# Shaping a minibinder for the UPF0102 protein E7136_01495

The target, Rikenellaceae UPF0102 protein E7136_01495 (possibly one domain of it): MLTTAQIGRRGEDVAVGYLRSRGYMICAQNWRSGRYEIDIVAERDGVTHFVEVRARRAGSLLSPEATINATKANAIRRAASAYLRQCRVAGEVAFDLLAVDVFPDGNYDVRFVQDAVEFGW

The starting minibinder, 94 residues long: SDEGLTPEEREERRLARFALSPDRWEIFFEIAKTQTNRLRAKVASGEKLTPIDKRFLRKIRKKLRLYLRKFPLSEEDRAAAESLIADVDALLAA

Co-folded model of the target and the binder:
Amino acid sequence: MLTTAQIGRRGEDVAVGYLRSRGYMICAQNWRSGRYEIDIVAERDGVTHFVEVRARRAGSLLSPEATINATKANAIRRAASAYLRQCRVAGEVAFDLLAVDVFPDGNYDVRFVQDAVEFGW
Amino acid sequence: SDEGLTPEEREERRLARFALSPDRWEIFFEIAKTQTNRLRAKVASGEKLTPIDKRFLRKIRKKLRLYLRKFPLSEEDRAAAESLIADVDALLAA
């Protein structure tokens, strides 16, 4: 039986693999600067994607929230602004959610929700 | 019932969901200004704007115009928004 920490680590590994299979280049994982945290920073076609990863054990009768609440959304936006400034990133930005259901046998299911956080574009 | 909300209240909710709010102005403008300046530097170095660059500039302009129309920006912020729109227009015209 996977622990909560193992589910989270598995979910991040799955998310990176999923993004790479879709032609994304991974720019950063678990980026931290002071209080700012970003799960994945990825790039494709001149757009920088800030991706929030949510992982859970498969078999839940409740669907995971496919949305991000206003408090978390503001935290993600501020972290993205810090990343862009510190890492001198040019071009368009996007904010996505990647939900991962992890099965006991190691299988997984992925739901990729583009534009899960509106940044004002 | 859904009819407990006025049309204006529904519109305000929809606009807020499109990330148009006073609390987000500072973060949006900081990114919009920084990224527009980077595209200006790209052009100044002799490179041409790509279709993706132009799409991005048009998105910035659209959101700046929406802030100017829908939110009570300070006179300083209004002037800054209008100046950035002019910068975007100049880049798109080049």

The site on the target has a helical part, including N74, R77, R78, S81, L84 and R85, and a loop part, including D45, C87 to E92 and E118 to W121. The binder faces it mainly with helices 2 and 3. Every structure and outcome here is a computed prediction, and none comes from an experiment. Each step edits the running best, initially the starting design, and is compared with it.

## The target's W121 and the helical face

Does F56I turn this into a better or a worse binder? A worse one, by prediction. On binder helix 3, F56 rests against target G91, E92 and W121. The variant has no reliable modelled pose, but the shorter, branched isoleucine plausibly cannot cover the loop backbone and tryptophan as a flat ring does. F56 stays.

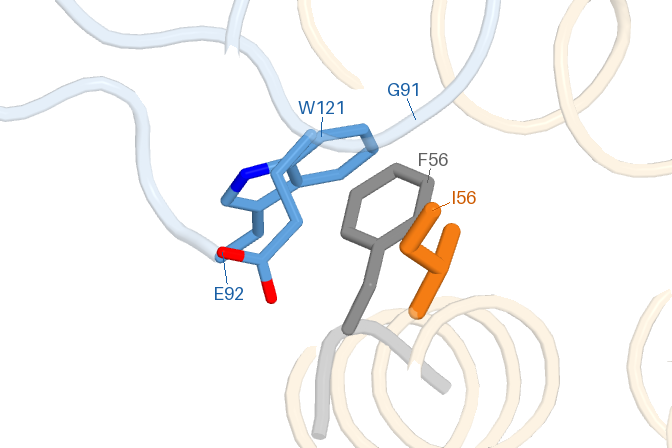
Binder edit F56I, with the old side chain gray, the new one orange, and target G91, E92 and W121 blue. In every panel, a dashed line is a polar contact in that particular model; the discussion ignores those that don't recur across predictions.

Would the variant with I27M and R55E bind less well than the running best? Yes, it is predicted to. Binder I27, on helix 2, lies against target R77 and R78, while R55, on helix 3, forms a salt bridge with target E92. The new contacts are uncertain. Glutamate could repel E92, though methionine may share the blame. Neither edit is kept.

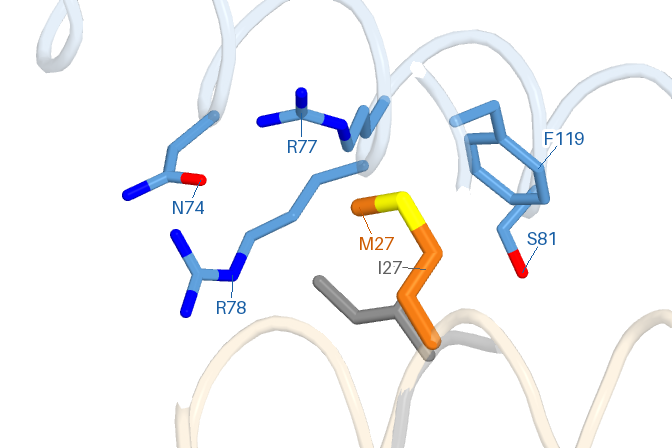
I27M laid onto the earlier design's pose, with target N74, R77, R78, S81 and F119.

Do I31N and F56Y do anything to binding at all? Yes, they weaken predicted binding. On binder helix 2, I31 nestles among target S81, L84, F119 and W121, sharing that tryptophan with binder F56. Both edits bring polar groups to a largely nonpolar patch, which may be costly, but no dependable pose shows this. Both are dropped.

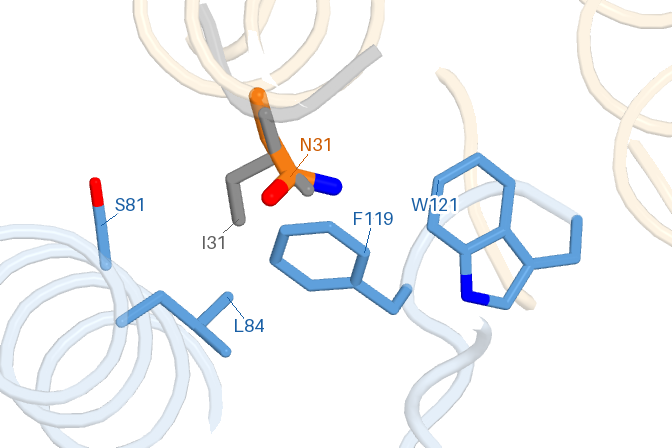
I31N overlaid on the earlier pose, with target S81, L84, F119 and W121.

What verdict would you give E30Q with R38K? Favourable; predicted binding goes up. Both sit on binder helix 2. E30 has a hydrogen bond to target S81 and a salt bridge to R85, whereas Q30 hydrogen-bonds to both. Binder R38 lies against target A90 and the like-charged R88, and bonds to the backbone of V89. K38 keeps that packing, extends it to V89, and hydrogen-bonds to the backbones of target L84, C87 and V89.

Lysine's compact ammonium group may suit this cluster of carbonyls, although neither edit is tested alone. Elsewhere, binder D23 gains a salt bridge to target R78. Both edits enter the running best.

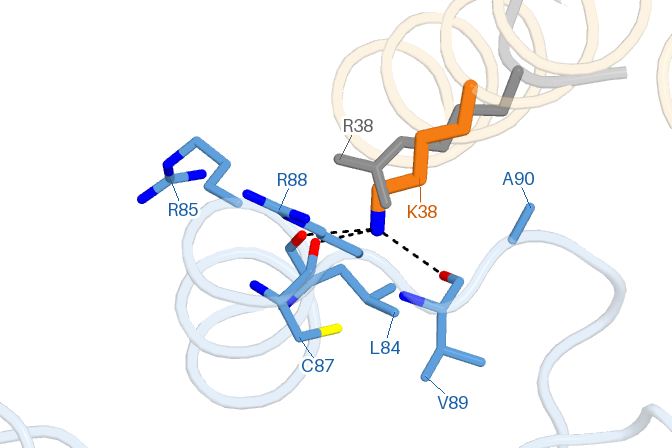
R38K with target L84, R85, C87, R88, V89 and A90.

Would ordering D23S with I60F give you a better binder than you have now? No, a far worse one is predicted. On binder helix 2, serine lacks the charge that pairs D23 with target R78. On helix 3, phenylalanine may crowd the spot where I60 meets target W121. The variant cannot be placed reliably and either edit could be responsible, so both are set aside.

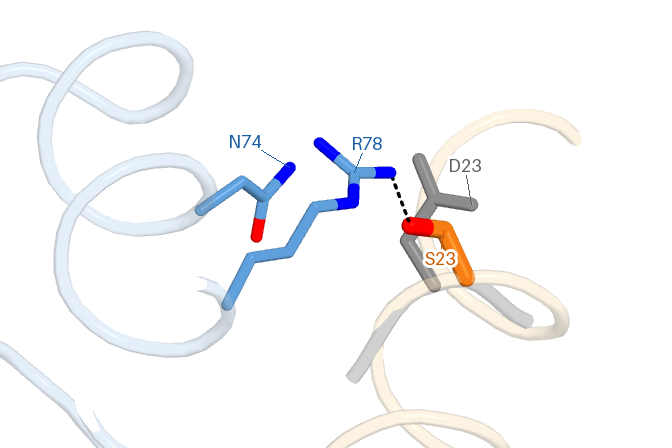
D23S beside target N74 and R78.

## The target's loops and the rim of the interface

Would K59F make the binder better? Probably not; it looks far worse in the prediction. Binder K59, on helix 3, lies along target E92 and W121 and forms a salt bridge with E92. Phenylalanine's placement is unresolved, but it cannot supply that charge, a likely reason for the loss. K59 remains.

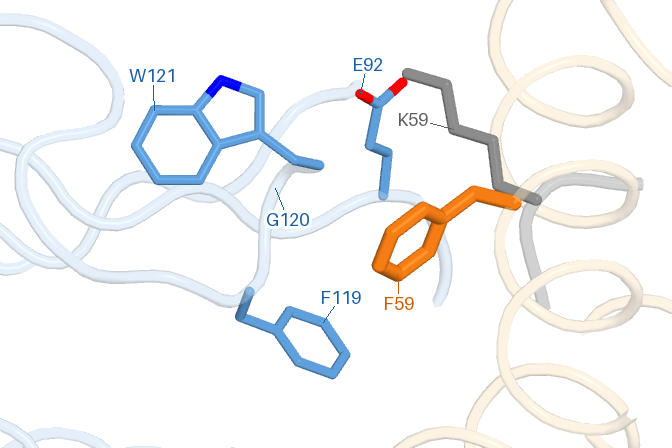
K59F with target E92, F119, G120 and W121.

Is the binder better or worse with I52T? Neither; predicted binding stays comparable. On binder helix 3, I52 only grazes target D45, and threonine brushes D45, G46 and V47 just as lightly. Such a marginal contact seems to care little about this change in polarity. The running best keeps I52.

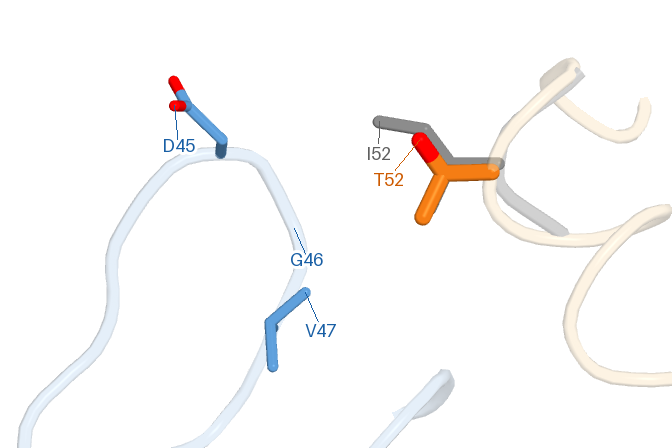
I52T near target D45, G46 and V47.

Would the F28M variant bind less well than the running best? Yes, less well, as modelled. Binder F28 reaches from helix 2 to target F119 and W121. No trustworthy pose emerges for the variant, but flexible methionine is plausibly a poorer partner for these aromatic rings than a rigid, nonpolar ring. F28 is retained.

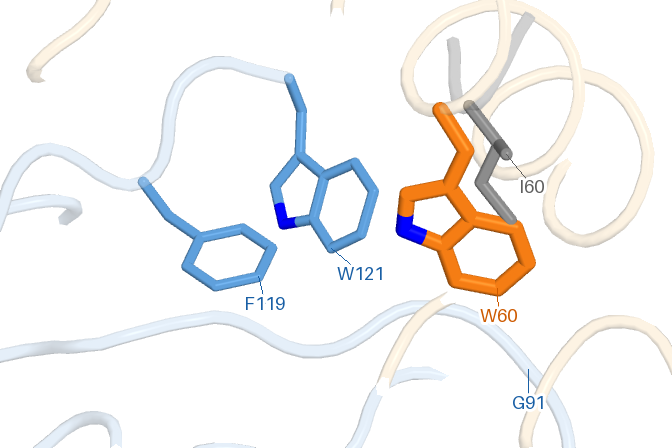
F28M beside target F119 and W121.

Do A19D and I60W change binding at all? Yes, they are predicted to weaken it greatly. Binder A19, in a loop, just reaches target E118, and binder I60 sits against target W121. Aspartate might repel E118, and tryptophan might be too bulky, but the new contacts are unknown. Both aromatic replacements of I60 come with a second edit, so crowding remains an inference. Neither edit goes forward.

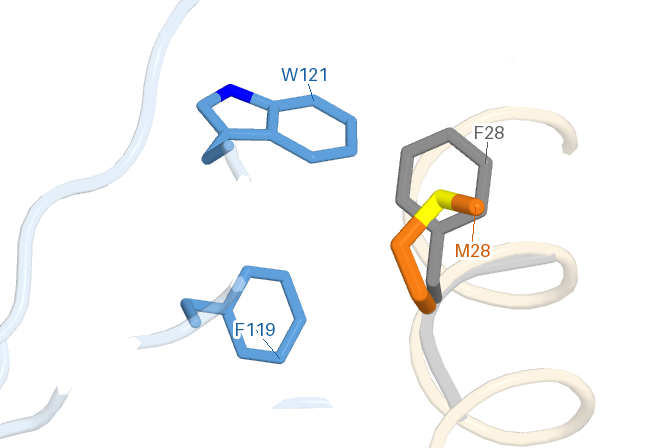
I60W placed on the earlier pose, with target G91, F119 and W121.

What is your verdict on F28Y with F56M? Strongly unfavourable; computed binding falls a long way. Both binder phenylalanines touch target W121, with F28 also meeting F119 and F56 meeting G91 and E92. Adding a hydroxyl to one ring and removing the other ring may disrupt this cluster, though the variant yields no clear pose. Both phenylalanines stay.

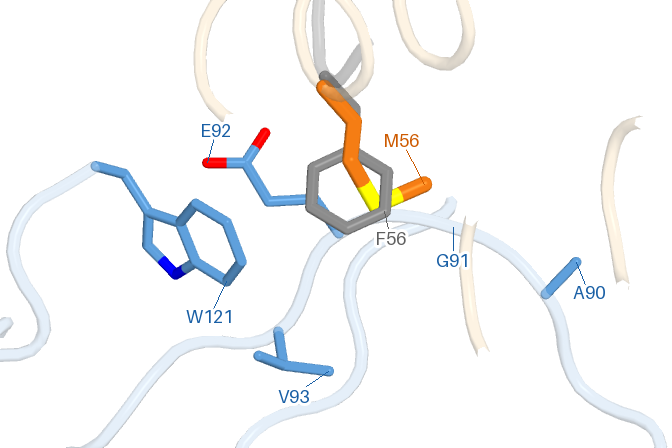
F56M superimposed on the earlier pose, with target A90, G91, E92, V93 and W121.

Would ordering K63R get you a better binder? Yes, a better one is expected. On binder helix 3, K63 leans on target G120, whereas R63 makes no lasting contact with the target. The positive charge is preserved, and the contacts do not explain the gain. K63R joins E30Q and R38K in the running best.

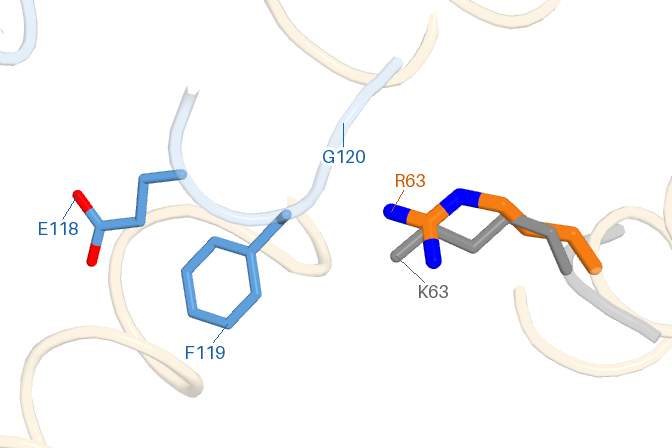
K63R with target E118, F119 and G120.

Would A19G improve this binder? Probably not; its predicted binding is far worse. In this running best, the binder's loop residue A19 only skims target F119, and the glycine variant has no dependable placement. Losing so faint a contact does not account for so large a drop. The edit is not kept at this step.

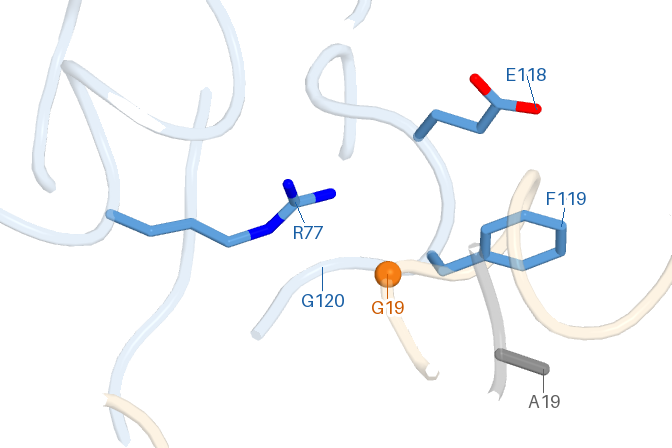
A19G laid onto the earlier pose, with target R77, E118, F119 and G120.

Do F18W and F56V make a better or a worse binder? A far worse one, by prediction. Binder F18, on helix 1, has no consistent target contact, while F56 covers target G91, E92 and W121. The new arrangement is uncertain. Poor coverage by the small valine would agree with F56I, but F18W may also contribute. Both edits are discarded.

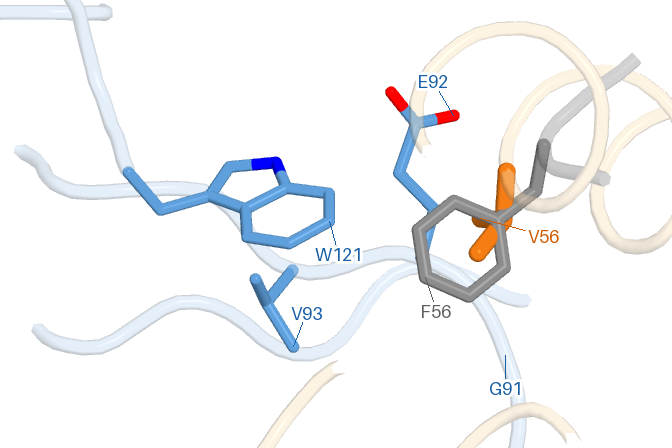
F56V overlaid on the earlier pose, with target G91, E92, V93 and W121.

## The target's arginines and the edge near F119

Would the variant with R24D and K38L bind less well than the running best? Yes, the modelled binding is weaker. On binder helix 2, R24 lies against the like-charged target R77, and D24 turns this into a salt bridge. Binder T34 also gains contact with target R85.

Binder L38 still touches target R88, V89 and A90, but loses lysine's hydrogen bonds to the backbones of L84, C87 and V89. That loss may outweigh the new contacts, although R24D is not shown to be helpful by itself. Neither edit is kept.

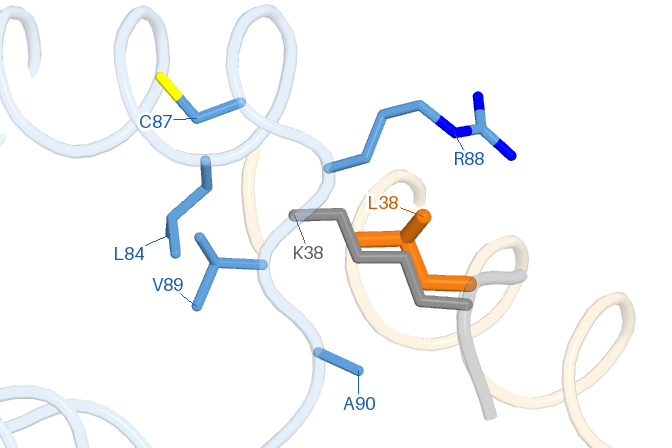
K38L with target L84, C87, R88, V89 and A90.

Do D23E and Q30E have any effect on binding? Yes, they strengthen it in the prediction. On binder helix 2, the longer E23 keeps aspartate's salt bridge to target R78, adds packing against N74 and R78, and hydrogen-bonds to N74. Binder position 30 returns to glutamate, keeping its hydrogen bond to target S81 and regaining the salt bridge to R85.

Acidic side chains seem to suit these two arginines, though the credit cannot be divided. The result also suggests that the earlier gain owes more to R38K than to E30Q. Both new edits are carried forward.

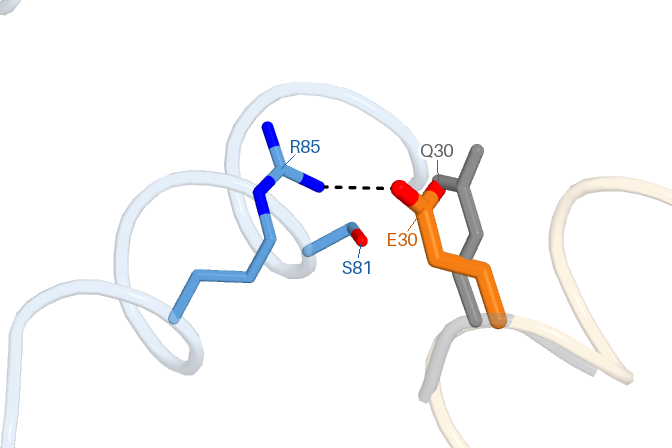
Q30E beside target S81 and R85.

What verdict would you give A19G on this running best? Favourable; computed binding rises. Binder A19 here lightly brushes target E118, and G19 has no persistent target contact, so the contacts offer no explanation. The same edit is predicted to be far worse on the earlier background, which differs only at binder positions 23 and 30. Perhaps a more flexible loop helps only when the adjoining helix is well anchored. G19 enters the running best.

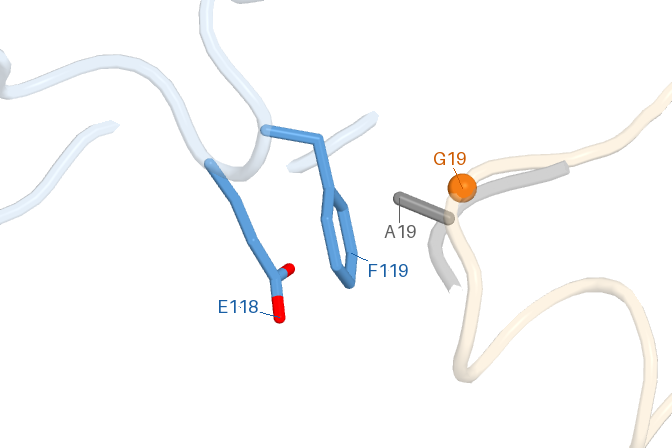
A19G near target E118 and F119.

Would ordering R24E with K59H give you a better binder? No, a far worse one is expected. Binder R24 sits against target R77, so glutamate looks attractive on charge alone. Binder K59, however, pairs with target E92, and the shorter, mostly neutral histidine is unlikely to preserve that salt bridge. This reading fits K59F, but there is no reliable pose, and R24E could also do harm. Both are dropped.

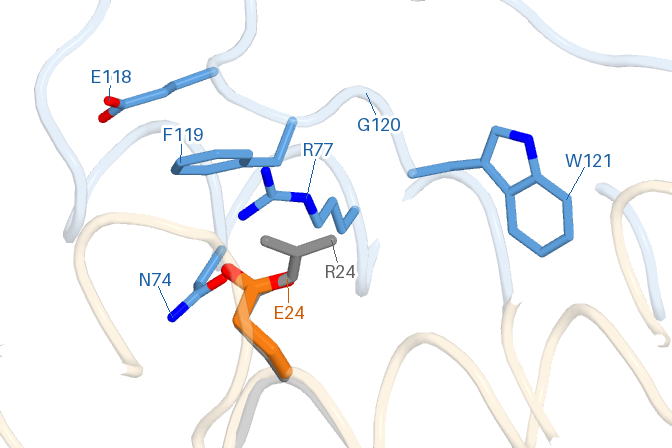
R24E placed on the earlier pose, with target N74, R77 and E118 to W121.

Would A16V make the binder better? Probably not; predicted binding looks unchanged. On binder helix 1, A16 makes no regular contact with the target, and the larger valine only grazes target F119, apparently too lightly to matter. A16 stays.

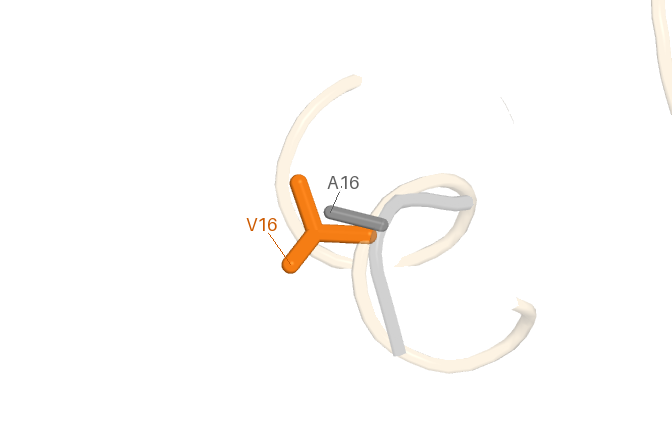
A16V, with no target residue close enough to be drawn.

## The whole interface

The overall best design carries A19G, D23E, R38K and K63R, with E30 as in the start. It is predicted to bind far better than the starting design, and its interface is modelled with confidence.

Its sequence: SDEGLTPEEREERRLARFGLSPERWEIFFEIAKTQTNKLRAKVASGEKLTPIDKRFLRKIRKRLRLYLRKFPLSEEDRAAAESLIADVDALLAA

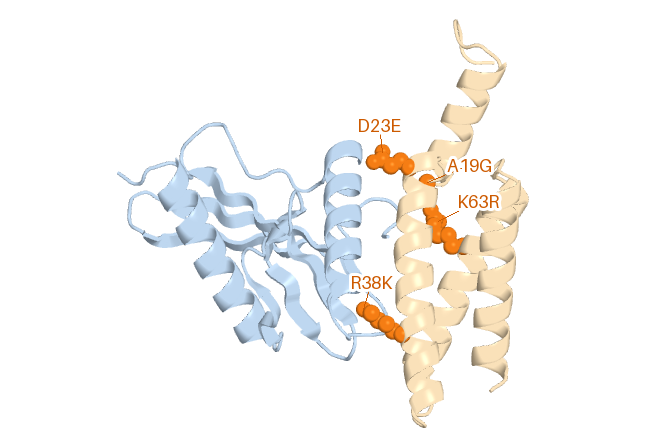
The final complex, with the target pale blue, the binder pale orange, and side chains that differ from the start as orange spheres.

Along the target's helical face, the predictions favour acidic and aliphatic side chains on binder helix 2. Binder E23 and E26 pair with target R78, and binder E30 with target R85, while binder I27, I31 and T34 supply packing. At the adjoining target loop, they favour hydrogen-bond donors: binder K38 for the backbones of L84, C87 and V89, alongside the unedited Q35 for those of V89 and G91.

Around target W121, the favoured binder residues are nonpolar, with phenylalanine at 28 and 56 and isoleucine at 31 and 60, plus lysine at 59 to meet target E92. At the rim, binder positions 16 and 52 tolerate the edits tried. R63 is favoured without a clear contact, and G19 only in the design with E23 and E30.

Single edits argue against giving up the rings at binder positions 28 and 56 or the lysine at 59. Paired edits argue, less directly, against aromatic bulk at 60, a polar residue at 31 and leucine at 38. Nor do the predictions establish any benefit from an acid at binder position 24, despite the nearby target R77.